# Recognizing a Mixed Nonpolar and Acidic Surface on GlnR

A site where nonpolar side chains lie beside carboxylates poses a chemical problem: a binder must shield the former from water without leaving the latter buried and unpaired. The HTH-type transcriptional regulator GlnR from Bacillaceae presents such a site, approached here with a helical minibinder of 82 residues. All structures, and all judgments of whether a substitution strengthens, weakens or preserves binding, are computed rather than measured.

Target sequence: MKSDIPRKQACFPIRVVMDMTSLSARQIRYYEEQGLIKPSRNEGNQRMFSLDDIEKFIEIKSLIKQGVNIAGVKAIFAARQEEEMNHKDY

Starting binder: SEEEEKKKLKILRRRARKLRKRYGPEAGELIKRVAKHAAKHDIPIEITIALIVIIMRRLGGFSKEKVERVKEDLLEIVKENQ

Folding the sequences together gives this model.
Amino acid sequence: MKSDIPRKQACFPIRVVMDMTSLSARQIRYYEEQGLIKPSRNEGNQRMFSLDDIEKFIEIKSLIKQGVNIAGVKAIFAARQEEEMNHKDY
Amino acid sequence: SEEEEKKKLKILRRRARKLRKRYGPEAGELIKRVAKHAAKHDIPIEITIALIVIIMRRLGGFSKEKVERVKEDLLEIVKENQ
Repeated sequence: MKSDIPRKQACFPIRVVMDMTSLSARQIRYYEEQGLIKPSRNEGNQRMFSLDDIEKFIEIKSLIKQGVNIAGVKAIFAARQEEEMNHKDY
Repeated sequence: SEEEEKKKLKILRRRARKLRKRYGPEAGELIKRVAKHAAKHDIPIEITIALIVIIMRRLGGFSKEKVERVKEDLLEIVKENQ
């Protein structure tokens, strides 16, 4: 398996996420409250985000720009999780 | 190795003008902006390239083929300036 970057490694503090996504801290916390993003915490109890988390933020931003409300974003993410689980073979 | 990562990020920022010509102004501005922020936060070059690829894919207007070519070009530029 080839991996250029550890996608699930939580190594980005909130200010990096803000700069890369152009989201405010309030927006980032709101999406966490909505269960769309689950950051880790470092030893100083600061939120730490992965590349996967940043990709999700950018995707959320894109969907909202297209007119999808937060409930719709949740439904899209939930449907993807169910599709992945139903892909199991016996 | 920290000094070398900062050098690579500076090269990426300088080459954004050439990449703008090759891939269009929107791609060039994105690459320049992400590289600037990555340098500000001391983010390694490989992670910076991954961020550029992620953002290009999600902003729309860039085909998967264009995004892949940009990724390969960025990695090649980094190799050439070691």

In the starting model, binder helix 2 lies against target Val16, Asp19 and Met20. Helix 3 covers target Phe12, Leu51, Ile54 and Ile58 and reaches the acidic pair Glu55 and Glu59. Every substitution is in the binder, and each mutant is made from, and compared with, the running best.

## The contact faces of helices 2 and 3

Ala50Val with Leu51Trp is predicted to be harmful. On helix 3, binder Ala50 grazes target Ile5 and Leu51, while binder Leu51 nestles among target Met20, Leu51 and Ile54. The mutant has no reliable bound arrangement, perhaps because enlarging these neighbors together holds the helix off the surface.

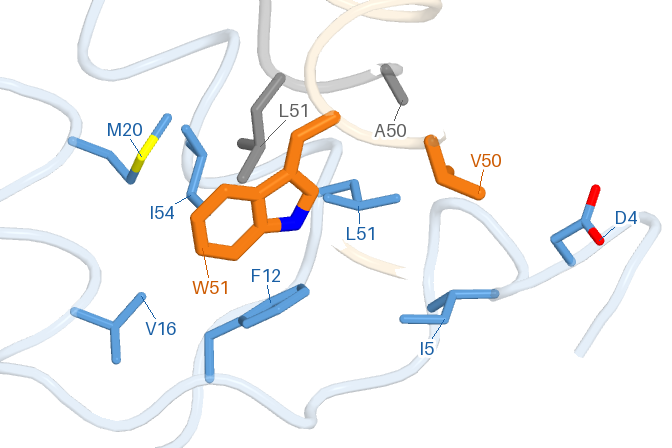
Leu51Trp and Ala50Val near target Ile5, Met20, Leu51 and Ile54, with old side chains gray, new ones orange and target residues blue. In every panel, a dashed line is a polar contact in that particular model; a bond that most other predictions lack is treated as absent in the text.

The prediction for His41Leu with Ala50Pro is also harmful. Binder His41, on helix 2, rests against target Val16 and hydrogen-bonds to Asp19. Leucine cannot make that bond, and proline tends to disrupt a helix, so either could explain why the mutant cannot be placed with confidence.

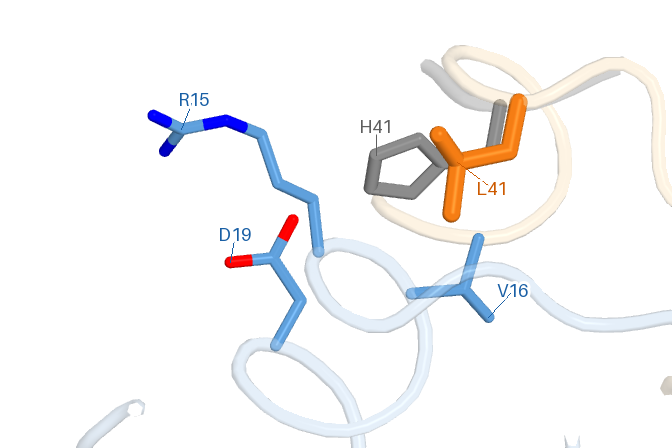
His41Leu, overlaid on the earlier pose, beside target Arg15, Val16 and Asp19.

Combining Val34Trp and Ile54Arg is predicted to do harm. Binder Val34 only brushes target Met20, whereas binder Ile54 lies against target Glu55. Arginine could in principle pair with that carboxylate, but no dependable complex emerges, and the cost of either larger side chain remains unresolved.

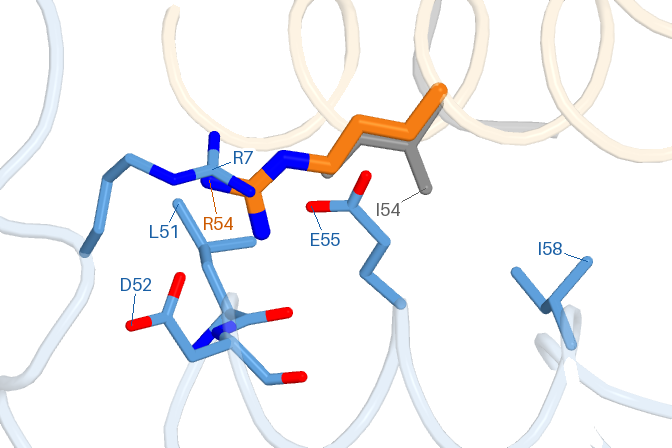
Ile54Arg, superimposed on the earlier pose, near target Arg7, Asp52 and Glu55.

Ala50Trp together with Ile54Tyr is likewise expected to be harmful. Aromatic rings replace a methyl group facing target Ile5 and Leu51 and an aliphatic chain beside target Glu55. The binding geometry becomes uncertain, plausibly through crowding along helix 3.

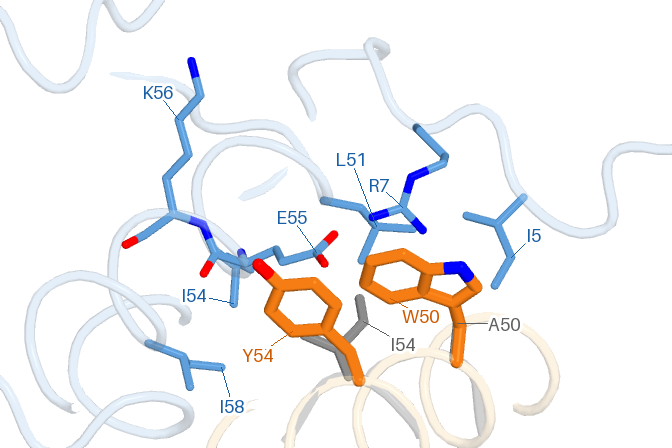
Ile54Tyr and Ala50Trp, laid onto the earlier pose, with target Ile5, Arg7, Leu51 and Glu55.

## The rim and the connecting loop

His37Lys with Arg58Lys is predicted to be helpful. On helix 2, binder Lys37 retains the histidine's packing against target Asp19 and Met20 and adds a hydrogen bond to the Asp19 backbone. On helix 3, Lys58 gives up the arginine's salt bridge to target Glu55 but keeps the one to Glu59, and binder Leu59 settles against target Ile58 and Ser62. Lysine's flexible hydrocarbon stem and charged tip may suit this boundary between nonpolar and acidic surface. Neither substitution can be credited alone, and both enter the running best.

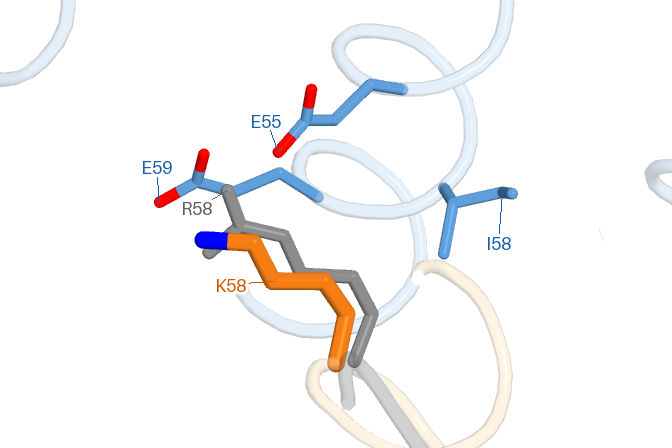
Arg58Lys beside target Glu55, Ile58 and Glu59.

A harmful effect is predicted for Ile43Tyr with Glu68Gln. Binder Ile43, in the loop between helices 2 and 3, lightly touches target Val16 and Met20, while Glu68 on binder helix 4 has no lasting target contact. The mutant yields no trustworthy pose. Tyrosine may be too large here, although the lost charge could also matter.

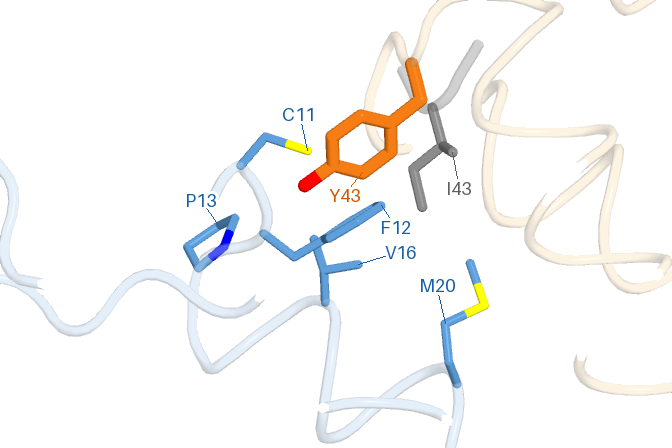
Ile43Tyr near target Phe12, Val16 and Met20.

Leu75Glu alone is predicted to be harmless, but brings no gain and is not kept. Neither side chain at this helix 4 position steadily engages the target. A close approach between the like charges of binder Arg57 and target Arg7 disappears without evident benefit.

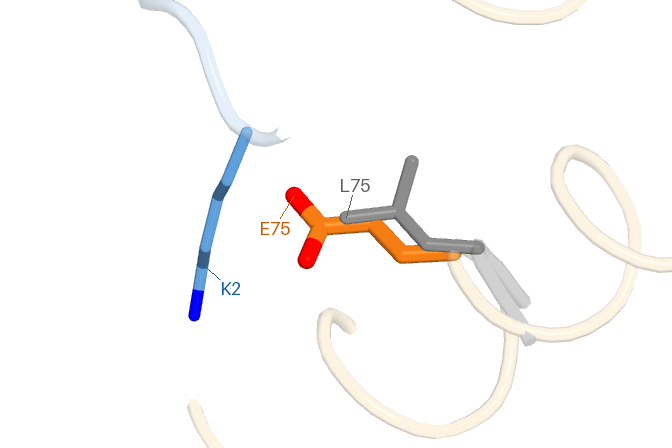
Leu75Glu with target Lys2.

Val34Thr paired with Ile43Ala is computed to be harmful. Binder Thr34 skims target Met20 as valine does, but Ala43 loses the light contact with target Val16 and Met20, and binder Ile55 comes away from target Ile58. Reduced nonpolar bulk may loosen the support for the binding helices.

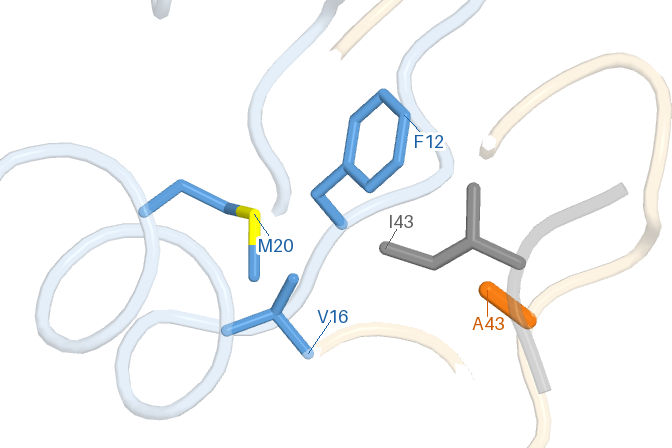
Ile43Ala facing target Phe12, Val16 and Met20.

Ile43Val is predicted to be harmless, and the running best keeps isoleucine. Valine still grazes target Val16, though it no longer reaches Met20. The loop position can apparently spare a carbon while remaining branched and nonpolar.

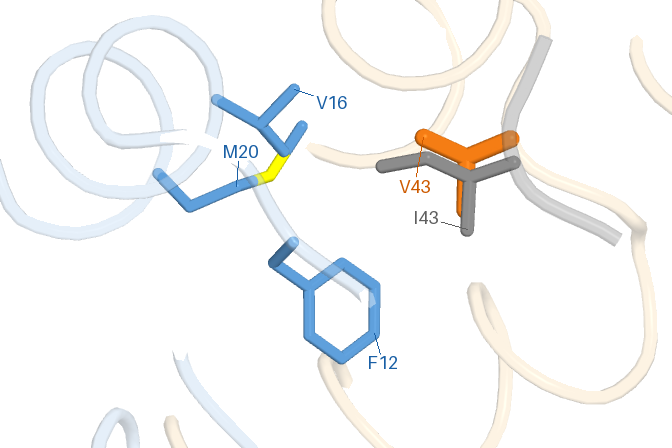
Ile43Val alongside target Phe12, Val16 and Met20.

## Along helix 3

Leu59Thr is predicted to be helpful and is carried forward. Binder Leu59 presses on target Ile58 and Ser62, whereas threonine only brushes Ile58. Binder Ile54 gains contact with target Arg7, but binder Arg57 loses its salt bridge to target Glu55, and binder Lys58 its backbone hydrogen bond to target Ser62. The smaller residue may let the helix reseat, though the contacts do not clearly explain the gain.

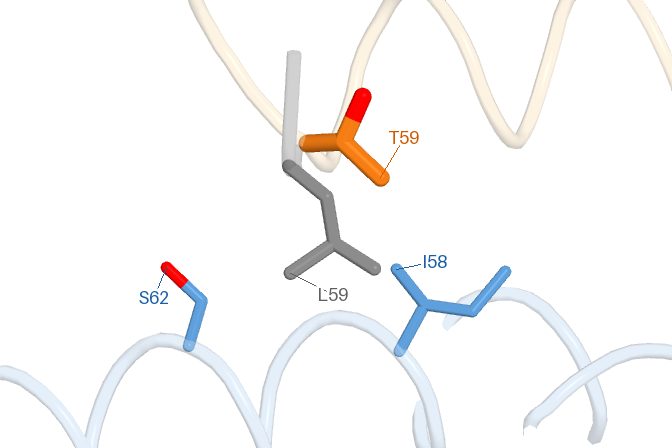
Leu59Thr next to target Ile58 and Ser62.

For Ile47Gln with Ile54Leu, the predicted effect is helpful, and both join the running best. Binder Gln47 preserves contact with target Phe12, adds Cys11 and hydrogen-bonds to Gln9, as might suit an amide beside a partly polar loop. Binder Leu54 stays against target Glu55 but exchanges target Arg7 and Leu51 for Ile54. Elsewhere, binder Val34, His41 and Ile43 gain packing against target Met20, Arg15 and Phe12, respectively, while helix 2 loses some of its hold on target Asp19.

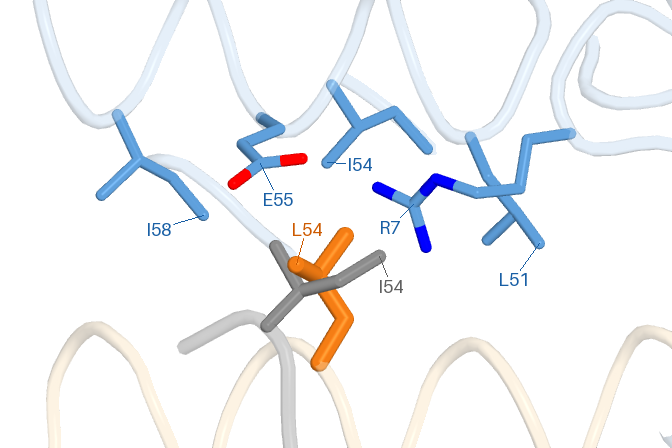
Ile54Leu among target Arg7, Leu51, Ile54, Glu55 and Ile58.

Arg33Glu with the reversal Leu54Ile is expected to be harmless, and is not adopted. Binder position 33, on helix 2, loses its faint contact with target Asp19 and Met20, and the restored isoleucine returns to target Arg7 and Leu51. Other helix 2 contacts with target Asp19 recover, while binder Gln47 lets go of target Gln9 and Cys11. These shifts may offset each other, suggesting that either aliphatic isomer can serve at position 54.

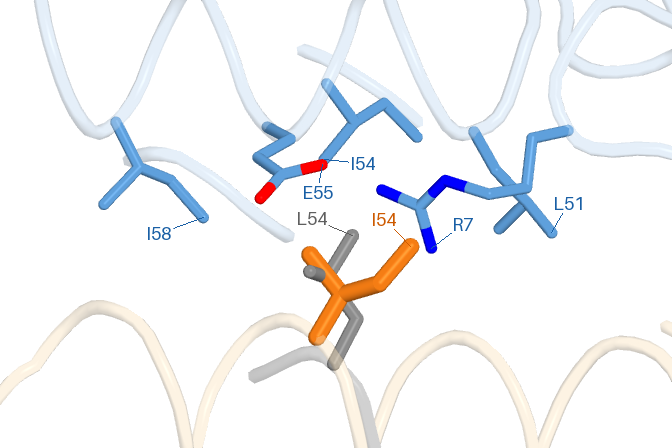
Leu54Ile with target Arg7, Leu51, Ile54 and Glu55.

Glu46Asn plus Ile55Phe is predicted to be helpful, and this mutant becomes the running best. Binder Ile55 contacts only target Met20, but the phenyl ring spans target Met20, Ile54 and Ile58. Binder Asn46 lightly meets target Ser3, where glutamate has no steady partner. Helix 2 regains its contacts with target Asp19, although binder Gln47 loses its bond to target Gln9 and binder Leu51 leaves target Ile54. Broader coverage of the nonpolar patch is a plausible cause, but removing a negative charge near an acidic target may contribute.

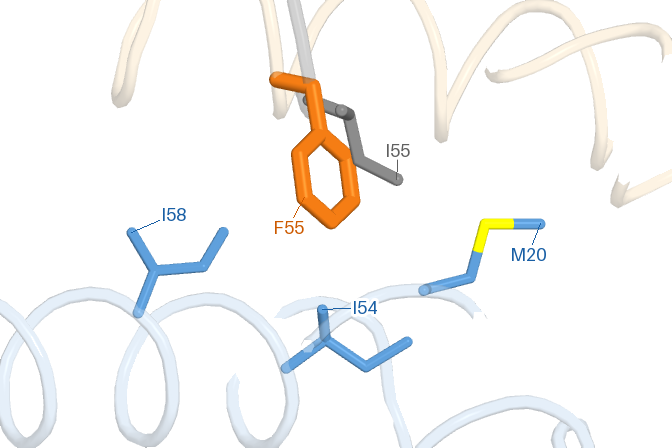
Ile55Phe against target Met20, Ile54 and Ile58.

## The flanking helices and the target's amino terminus

The mutant bearing Lys40Arg and Leu75Glu is predicted to be harmless, leaving the running best unchanged. On helix 2, arginine maintains lysine's salt bridge to target Asp19. Binder Leu75 just reaches target Met1, whereas Glu75 hydrogen-bonds to the side chain and backbone of target Ser3, against which binder Asn46 and Ile49 also settle. Such bonds to an exposed, probably mobile terminus may do little more than replace bonds to water.

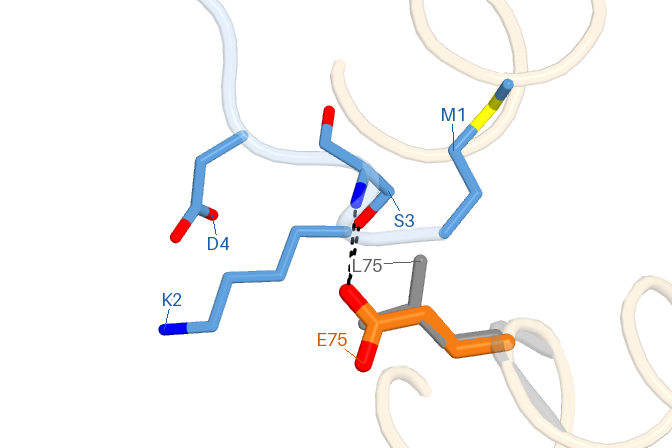
Leu75Glu beside target Met1, Lys2, Ser3 and Asp4.

Lys79Asp is computed to be harmless and is not retained. Neither residue at this helix 4 position makes a persistent target contact, which probably explains the indifference to charge reversal.

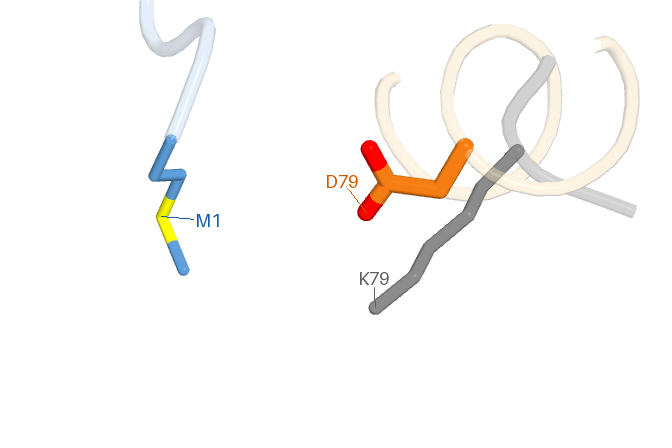
Lys79Asp with target Met1.

Lys37Trp with Leu75Ile is predicted to be severely harmful. No credible complex remains. Binder Lys37 lies across target Asp19 and Met20 and bonds to the Asp19 backbone, an arrangement that a rigid indole is unlikely to reproduce. Because binder position 75 scarcely touches target Met1 and tolerates glutamate, tryptophan is the likelier cause, though it is not tested alone.

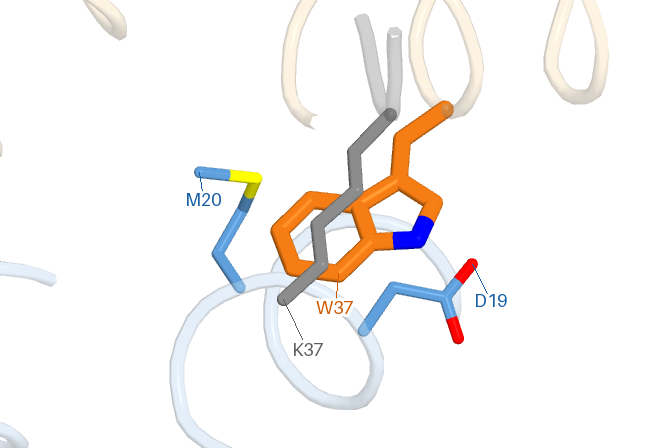
Lys37Trp near target Asp19 and Met20.

## Helix 3 and the nonpolar center

Ile45Val with Lys79Asp is predicted to be harmless, and neither is carried forward. Binder positions 45, early in helix 3, and 79 lack steady target contacts both before and after substitution, consistent with their lying outside the binding face.

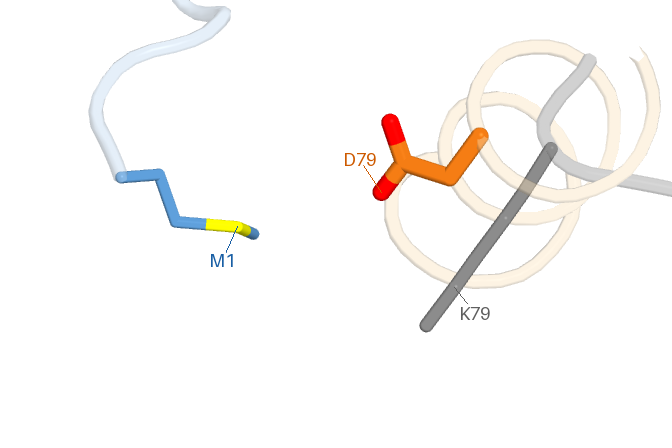
Lys79Asp shown relative to target Met1.

For Leu51Asn with Phe55Thr, the prediction is strongly harmful. Binder Leu51 covers target Phe12, Met20 and Leu51, and binder Phe55 continues that cover over target Ile54 and Ile58. With the polar replacements, no bound pose is convincing. They probably leave the patch poorly filled and offer it groups that are costly to dehydrate, though their separate effects are unknown.

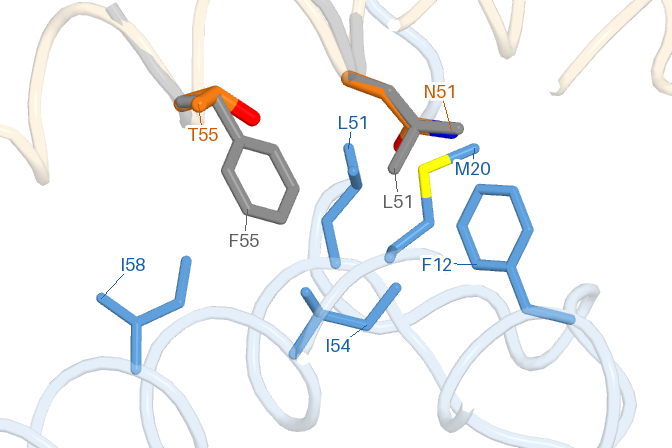
Leu51Asn and Phe55Thr, overlaid on the earlier pose, with target Phe12, Met20, Leu51, Ile54 and Ile58.

## The whole interface

The overall best design carries His37Lys, Glu46Asn, Ile47Gln, Ile54Leu, Ile55Phe, Arg58Lys and Leu59Thr. It is predicted to bind far better than the starting binder, and its interface is modelled with confidence.

Final binder: SEEEEKKKLKILRRRARKLRKRYGPEAGELIKRVAKKAAKHDIPINQTIALIVLFMRKTGGFSKEKVERVKEDLLEIVKENQ

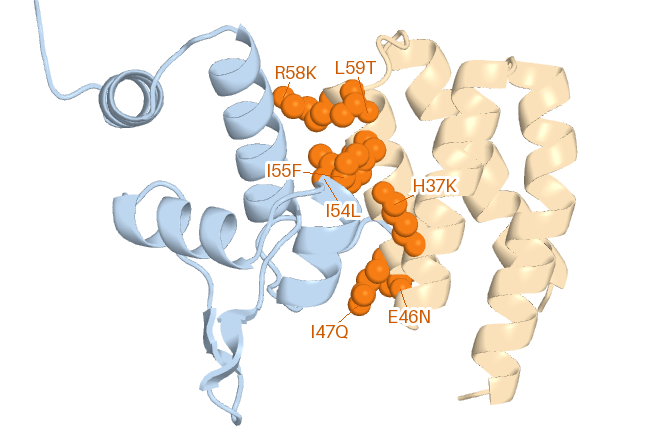
The final complex, with the target pale blue, the binder pale orange and side chains that differ from the start as orange spheres.

The predictions favor a nonpolar center on binder helix 3: leucine at 51, leucine or isoleucine at 54 and phenylalanine at 55, together covering target Phe12, Met20, Leu51, Ile54 and Ile58. Beside it, they favor a small alanine at binder position 50 against target Ile5 and Leu51, and a branched aliphatic residue at 43 near target Val16. Glutamine at binder position 47 fits against target Ile5, Cys11 and Phe12, and threonine is preferred to leucine at binder position 59.

Around that center, the favored design meets the target's acids with cations and hydrogen-bond donors. Binder Lys37, Lys40 and His41 surround target Asp19, with arginine also acceptable at 40. Binder Lys58 pairs with target Glu55 and Glu59 in the final model, and binder Lys71 with target Asp4.

The substitutions tried at binder positions 45, 75 and 79 offer no predicted gain. The features to avoid, all inferred from paired substitutions, are bulky aromatics at binder positions 34, 37, 43, 50, 51 and 54, proline within helix 3, leucine at 41, alanine at 43, arginine at 54, and small polar side chains at 51 and 55.